# Side-chain changes in a nanobody against a DUF7691 family protein

The starting design was a 117-residue nanobody modelled against a DUF7691 family protein from Planctomycetia. Every structure and binding effect described here was computed, not measured.

Target sequence: MSYCHMFYGVDLDRLKAVFGSRDKRFLANVLQAQSQALRDNDDFFENIGAPGELPSSEVALGAIVAGAISHGKAAAPVYGYVLKILCEHLGEMIDGDVAAVRDHPYRSQLIASGPPLPIPCTGEDFPEIGHLSLADIPAEIQRIDAAPRRATRNFSLTLLSWLTKGVLGRQMSNEEASEDMDAYREVLKEALEQGVSIVSFRH

Starting nanobody: QVQLVESGGGLVQAGGSLRLSCAASGITSPFHVMAWYRQDPGKQRALVARIYIVGGAKYDDSVKGRFTISRDNAKNTVHLQMNSLKPEDTAVYYCNARFLGSKEEYWGQGTQVTVSS

Backbone model:
């Protein structure tokens, strides 16, 4: 299964205003404009044998708009992908080459972090979601510029990686990880240039 | 109805300057991005320059340093200042615009730029 790290440029205030808006016209517009994406999402969860108690994408979208989300953590993947569809509807993807490797040495530094959005959350599982207001992008760039770039080259990490390779999966090289930090920085610069906030999805 | 109307094209000697303008009407808020494209006979339209609502600008390498894109959000206009013009800059230039999150692009009718030697 391939992992992806995707970034969307959006008006974050407009995105947040969807939650609990009870805007039936907006809901109908999204259901019409994104009907195939919503069906593809439902087909995906059916094809992987997801539990039958998960809401459909339409139900999850309606719950977001109504501000009446009653589903627990098991529904978090459905809500995560519905949020991604909302980001595609309200904004657009920003190209980035950030790897979504399971044990990325800079993982915590590559997620645009802000207060949690009001959807079910799985913690570390798919999709991992972050967001960053336009106003906070300059500070995030400074954080990336100050971050250490040699986290995985010391003897201890190399020895540990060797001893645990079969358990922890593939280890990313320091060069690959550093390139991902540069790619994330470029996504942040692009968003700043466009004048948009970011919502990020790692899955 | 959204409309884009270009002006400022014409005939100019090599080394000269032109300023293209595009006025938008029928909108209630500024476009997220406005752009200039060029079209050579028998070819697809190619991006020349784009400018985002906050003023961030991008240029094709062939015009970087010679052309400057600017916009006035209050007047819903975009401009392309074309300096040090070359015969290879000869083309029809089109204004283009798009709102954030919309896949619908708006186009002007085009304005001819001809650079003579």
């Amino acid at each position: 299964m391939s992992y992806c790290h995707m970034f969307y440029g959006v008006d974050l205030d407009r995105l947040k205003a969807v939650f609990g808006s009870r805007d039936k016209r907006f809901l109908a517009n999204v259901l019409q404009a994104q009907s195939q994406a919503l069906r593809d999402n439902d087909d995906f969860f059916e094809n992987i044998g997801a539990p039958g108690e998960l809401p459909s994408s339409e139900v999850a979208l309606g719950a977001i708009v109504a501000g009446a989300i009653s589903h627990g953590k098991a529904a978090a993947p459905v809500y995560g992908y519905v949020l991604k569809i909302l980001c595609e509807h309200l904004g657009e993807m920003i190209d980035g080459d950030v790897a979504a490797v399971r044990d990325h040495p800079y993982r915590s530094q590559l997620i645009a972090s802000g207060p949690p959005l009001p959807i079910p959350c799985t913690g570390e599982d798919f999709p991992e979601i972050g967001h960053l207001s336009l106003a906070d992008i300059p500070a995030e760039i400074q954080r990336i510029d100050a971050a250490p770039r040699r986290a995985t080259r010391n003897f201890s990490l190399t020895l540990l990686s060797w001893l645990t390779k079969g358990v922890l999966g593939r280890q990313m090289s320091n060069e690959e990880a550093s390139e991902d930090m540069d790619a994330y920085r470029e996504v942040l610069k692009e968003a700043l240039e466009q004048g948009v906030s970011i919502v990020s999805f790692r899955h | 109805q959204v409309q884009l109307v270009e002006s400022g094209g014409g005939l100019v000697q090599a080394g000269g300057s032109l300023r293209l303008s595009c006025a938008a009407s029928g909108i209630t808020s500024p476009f997220h991005v406005m752009a200039w494209y060029r079209q050579d006979p028998g070819k697809q339209r190619a991006l020349v320059a784009r400018i985002y609502i906050v003023g961030g600008a991008k240029y094709d390498d062939s015009v970087k340093g010679r052309f400057t894109i600017s916009r006035d959000n209050a007047k819903n206009t975009v401009h392309l200042q074309m300096n040090s013009l070359k015969p290879e800059d000869t083309a029809v230039y089109y204004c283009n615009a798009r709102f954030l999150g919309s896949k619908e692009e708006y186009w002007g009718q085009g304005t001819q730029v001809t650079v003579s030697s």

Residues are numbered sequentially along each chain, not by an antibody scheme. The nanobody's CDR1 and CDR2 sat at the end of a target helix: His32 and Tyr52 lay against Gln194, Val54 met the following loop at Gly195, and Lys58 paired with Glu190 and touched Glu193. In CDR3, Arg98 formed a salt bridge with the target's Glu92, while Leu100 rested among Val10, Asp11, Gly91, Glu92 and Val196.

All changes were in the nanobody, and the residues they contacted were the target's. Each mutant was made from the reference, the best design up to that point, and replaced it only if predicted to bind better.

## 1. Positions 32 and 54

This mutant changed histidine 32 to phenylalanine and valine 54 to threonine. The old residues touched Gln194 and Gly195, respectively. Benchmarked against the start, it ranked higher for predicted binding and became the reference.

Phe32 reached Val196 as well as Gln194, and Thr54 hydrogen-bonded to the Glu193 backbone. A nonpolar ring suits valine, and helix ends often expose carbonyls to a hydroxyl, so either change may have helped.

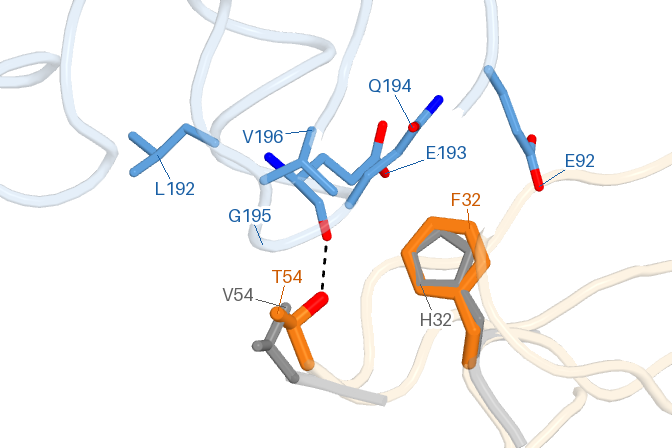
Phe32 and Thr54 near target Glu193 to Val196, with old side chains gray, new ones orange and target residues blue. Only one of the repeated predictions is pictured each time, with dashes for its possible hydrogen bonds; the text counts only contacts that most of the models share.

## 2. Position 105

The change was glutamate 105 to glycine, at a CDR3 position with no lasting target contact. It was a predicted upgrade to binding and was carried forward.

Gly105 made no steady contact either, so the contacts did not explain the gain. Removing negative charge near an acidic site was one possible cause.

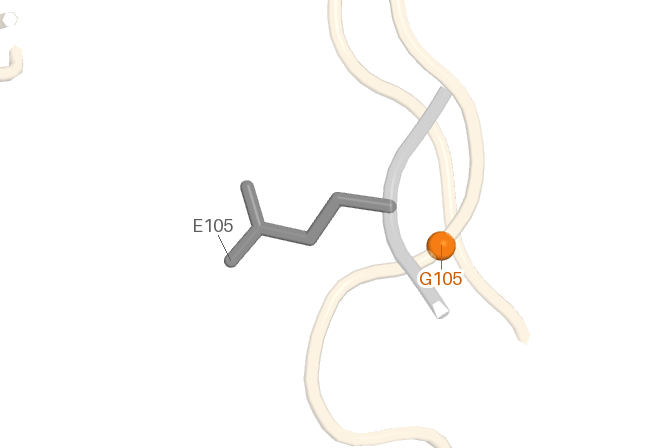
Glutamate 105 to glycine, with no target residue close enough to draw.

## 3. Position 54

This mutant changed threonine 54 to proline, at the residue hydrogen-bonded to the Glu193 backbone. It greatly weakened predicted binding.

No reliable placement on the target emerged. Proline cannot donate a hydrogen bond and restricts the backbone, which may have distorted CDR2.

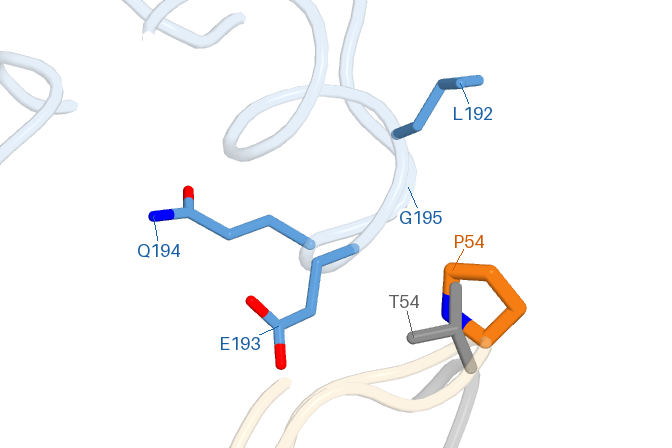
Threonine 54 to proline, overlaid on the reference pose beside target Leu192 to Gly195.

## 4. Position 57

The change was alanine 57 to arginine, in CDR2, where alanine only grazed Glu193. In the prediction, it came out far behind the reference.

The binding mode became uncertain. A positive charge near glutamate looked complementary, but the long side chain may not have fitted.

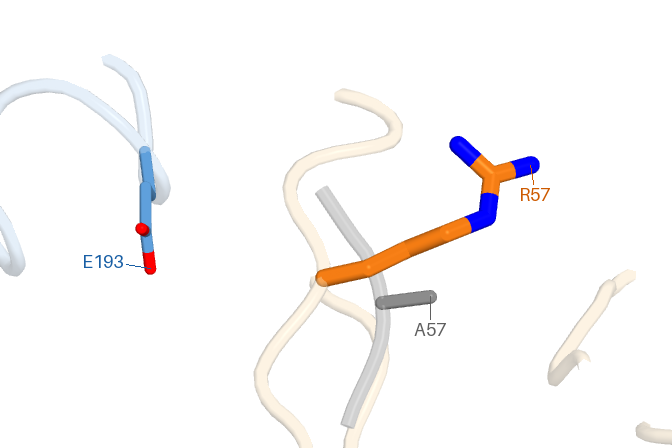
Alanine 57 to arginine near target Glu193.

## 5. Positions 53 and 56

This mutant changed isoleucine 53 to lysine and glycine 56 to serine. These CDR2 residues had brushed Gln194 and Glu193, respectively. It ranked above the reference for computed binding and took its place.

Ser56 settled against Glu193, while Lys53 only skimmed Gln194 and Gly195. The closer fit or the added positive charge could have been responsible.

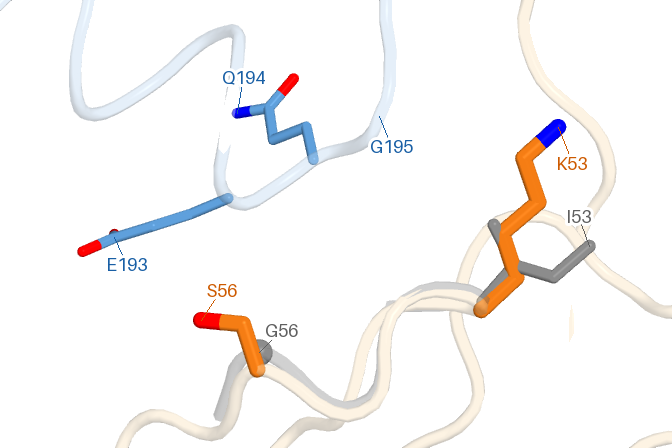
Lys53 and Ser56 beside target Glu193, Gln194 and Gly195.

## 6. Positions 52 and 56

The changes were tyrosine 52 to arginine and serine 56 to isoleucine. Tyr52 lay on Gln194, and Ser56 on Glu193. Together they were a large predicted downgrade to binding.

The nanobody could not be placed with confidence. Losing the flat ring or crowding Glu193 with a branched hydrocarbon might have been the cause.

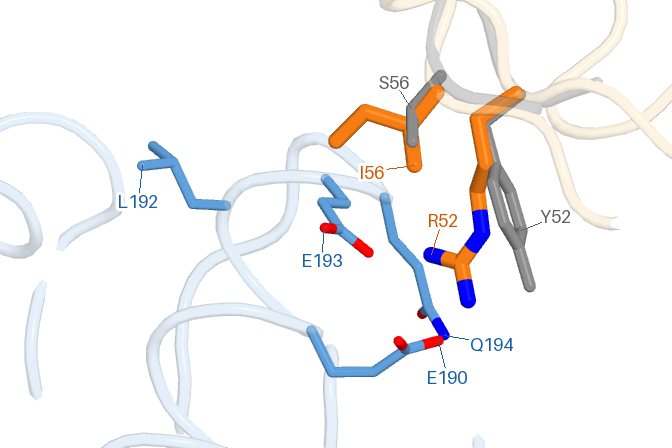
Arg52 and Ile56 overlaid on the reference pose near target Glu190, Glu193 and Gln194.

## 7. Position 32

This mutant changed phenylalanine 32 to methionine, replacing the ring that spanned Gln194 and Val196. Modelled binding weakened sharply.

Met32 kept Gln194 but lost Val196. Hydrophobicity alone seemed insufficient, and the ring's breadth and rigidity probably mattered.

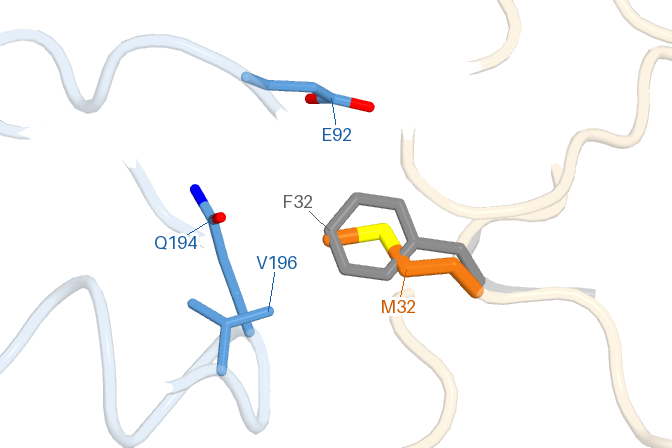
Phenylalanine 32 to methionine near target Glu92, Gln194 and Val196.

## 8. Positions 52 and 56

The changes were tyrosine 52 to leucine and serine 56 to arginine, at the contacts with Gln194 and Glu193. The mutant was predicted to fall far behind the reference.

It had no dependable pose. Leucine may have covered Gln194 poorly, or arginine may have been too long for its place.

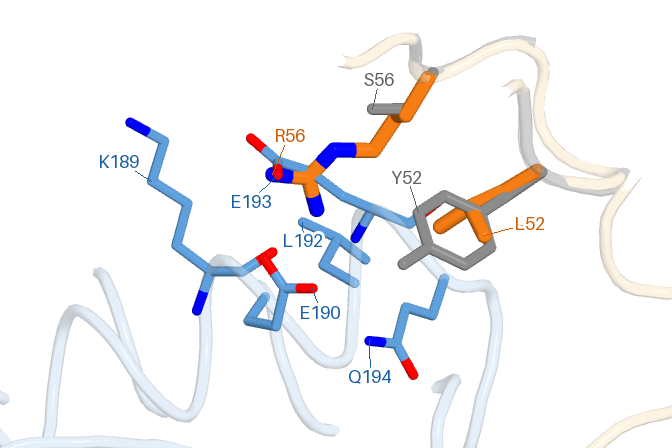
Leu52 and Arg56 overlaid on the reference pose near target Glu190, Glu193 and Gln194.

## 9. Positions 32 and 56

This mutant changed phenylalanine 32 to histidine and serine 56 to leucine. Phe32 had covered Gln194 and Val196, and Ser56 had touched Glu193. Against the reference, it ranked far lower for predicted binding.

Leu56 still met Glu193, but His32 reached only Gln194. The missing Val196 contact echoed mutant 7, though a greasy leucine beside a carboxylate may also have hurt.

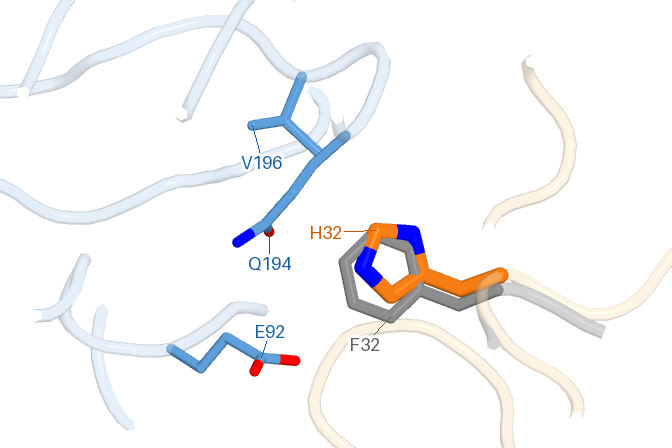
Phenylalanine 32 to histidine near target Glu92, Gln194 and Val196.

## 10. Position 100

The change was leucine 100 to lysine, at the residue nestled among Val10, Gly91, Glu92 and Val196. It amounted to a major downgrade in computed binding.

No trustworthy pose was found. Despite the nearby Glu92, putting a charge between two valines was probably costly.

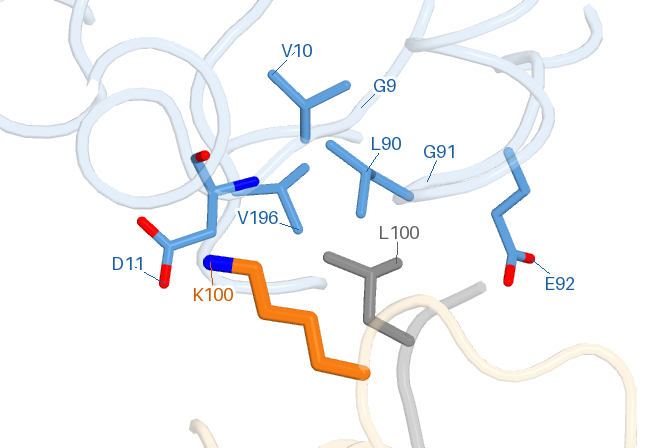
Leucine 100 to lysine, overlaid on the reference pose among target Val10, Gly91, Glu92 and Val196.

## 11. Positions 54 and 56

This mutant changed threonine 54 to leucine and serine 56 to asparagine. Both old residues touched Glu193, with Thr54 bonding to its backbone. The pair greatly weakened predicted binding.

Asn56 stayed on Glu193, while Leu54 lay against Gly195, as the original valine had. The lost hydrogen bond was a plausible cause, although neither change was isolated.

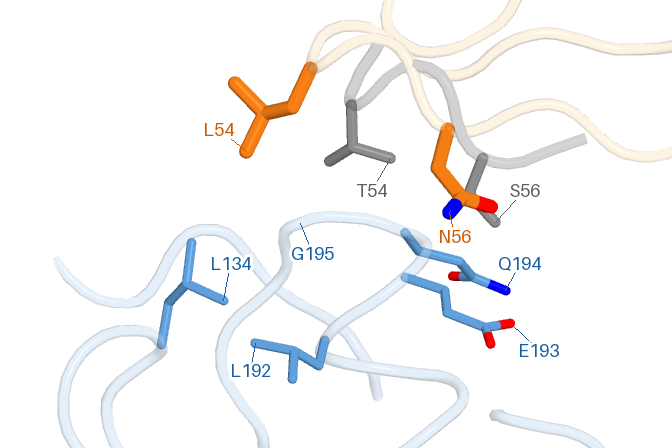
Leu54 and Asn56 near target Leu134 and Leu192 to Gly195.

## 12. Positions 52 and 98

The changes were tyrosine 52 to glutamine and arginine 98 to aspartate. Tyr52 rested on Gln194, and Arg98 paired with Glu92. The mutant came out far behind the reference in the modelling.

Its placement was unresolved. Aspartate would be expected to repel Glu92, and the loss of the tyrosine ring may have added to the damage.

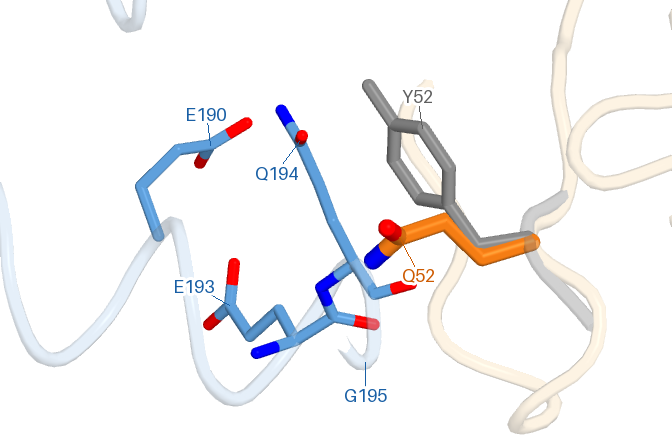
Tyrosine 52 to glutamine, overlaid on the reference pose near target Glu190, Glu193 and Gln194.

## 13. Position 100

This mutant changed leucine 100 to glutamine, at the contact with Val10, Gly91, Glu92 and Val196. It ranked below the reference for predicted binding.

Gln100 kept Gly91 and hydrogen-bonded to the Gly9 backbone, but left Glu92 and both valines. The neutral amide cost less than lysine had, yet its bond apparently could not replace the nonpolar packing.

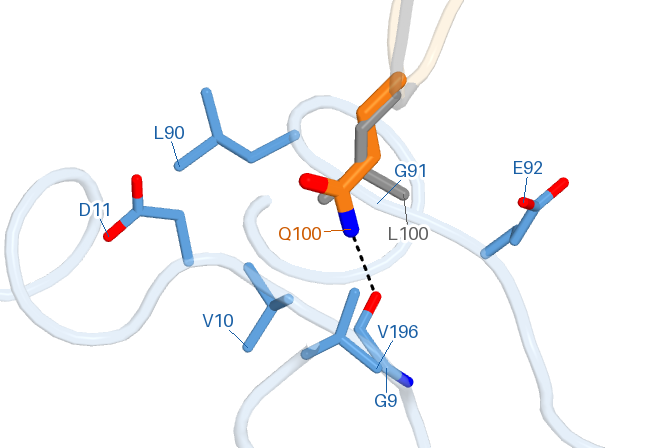
Leucine 100 to glutamine near target Gly9, Val10, Gly91 and Val196.

## 14. Positions 32 and 100

The changes were phenylalanine 32 to isoleucine and leucine 100 to isoleucine. Both old residues touched Val196, with Phe32 also on Gln194 and Leu100 on Val10, Gly91 and Glu92. The result was a steep predicted downgrade.

Ile32 only grazed its partners, and Ile100 kept just Val10 and Gly91. Tyr52 gained a hydrogen bond to Glu190, but Val196 was left nearly uncovered, suggesting that side-chain shape mattered.

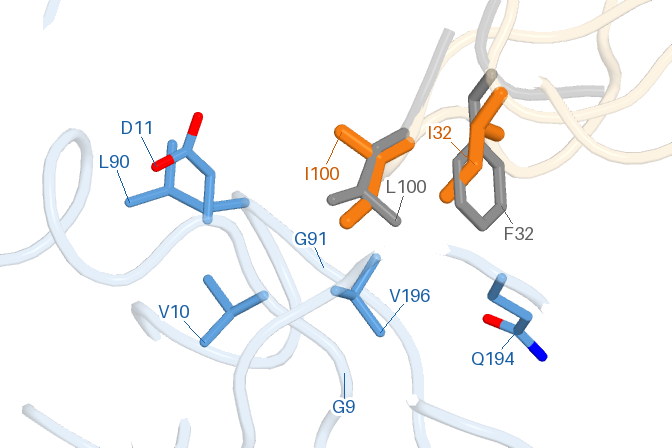
Ile32 and Ile100 near target Val10, Gly91, Gln194 and Val196.

## 15. Positions 32 and 56

This mutant changed phenylalanine 32 to asparagine and serine 56 to histidine, altering the contacts with Gln194, Val196 and Glu193. It weakened modelled binding.

Asn32 had no stable contact, while His56 hydrogen-bonded to Glu193 and Tyr52 to Glu190. These bonds may have softened the loss, though mutant 14 had fallen far even with the Tyr52 bond.

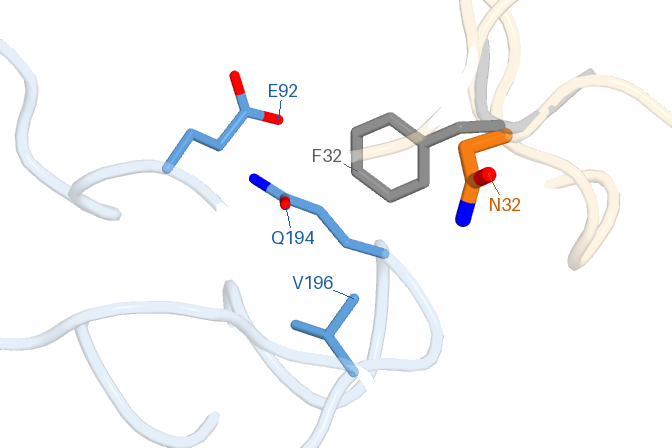
Phenylalanine 32 to asparagine near target Glu92, Gln194 and Val196.

## 16. Positions 32 and 58

The changes were phenylalanine 32 to methionine and lysine 58 to arginine. Phe32 spanned Gln194 and Val196, and Lys58 paired with Glu190. The prediction put this mutant far behind the reference.

Arg58 formed salt bridges with both Glu190 and Glu193, and Lys53 settled on Gly195, but Met32 again missed Val196. Methionine alone had caused a large drop, so arginine's own effect remained unclear.

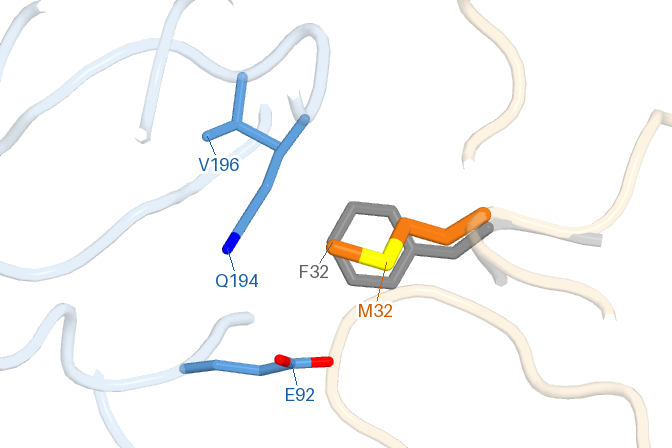
Phenylalanine 32 to methionine beside target Glu92, Gln194 and Val196.

## The final design

Mutant 5 was the best overall, carrying Phe32, Lys53, Thr54, Ser56 and Gly105. It was predicted to bind far better than the start, with a confidently modelled interface.

Final nanobody: QVQLVESGGGLVQAGGSLRLSCAASGITSPFFVMAWYRQDPGKQRALVARIYKTGSAKYDDSVKGRFTISRDNAKNTVHLQMNSLKPEDTAVYYCNARFLGSKEGYWGQGTQVTVSS

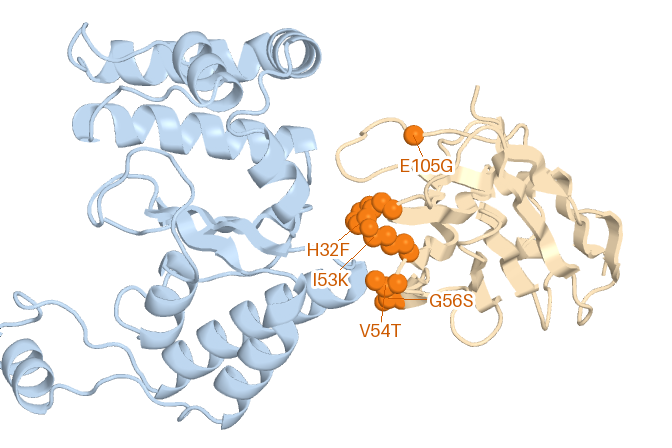
The final complex, with the target pale blue, the nanobody pale orange and side chains that differ from the start as orange spheres.

## What the predictions favor

The predictions favored covering the target's Val196 from two nanobody positions: a phenylalanine ring at 32 that also lay on Gln194, and leucine at 100 that also reached Val10. Methionine at 32 and polar or charged residues at 100 fared worse.

At the helix end, they favored threonine at 54, bonded to the Glu193 backbone, with serine at 56 and tyrosine at 52, although 52 and 56 were never changed alone. The best design also kept positive side chains at 58 and 98, paired with Glu190 and Glu92, and lacked the glutamate at 105.

Proline at 54 and arginine at 57 were changes to avoid. Extra hydrogen bonds or salt bridges did not make up for lost packing around Val196 in any predicted complex.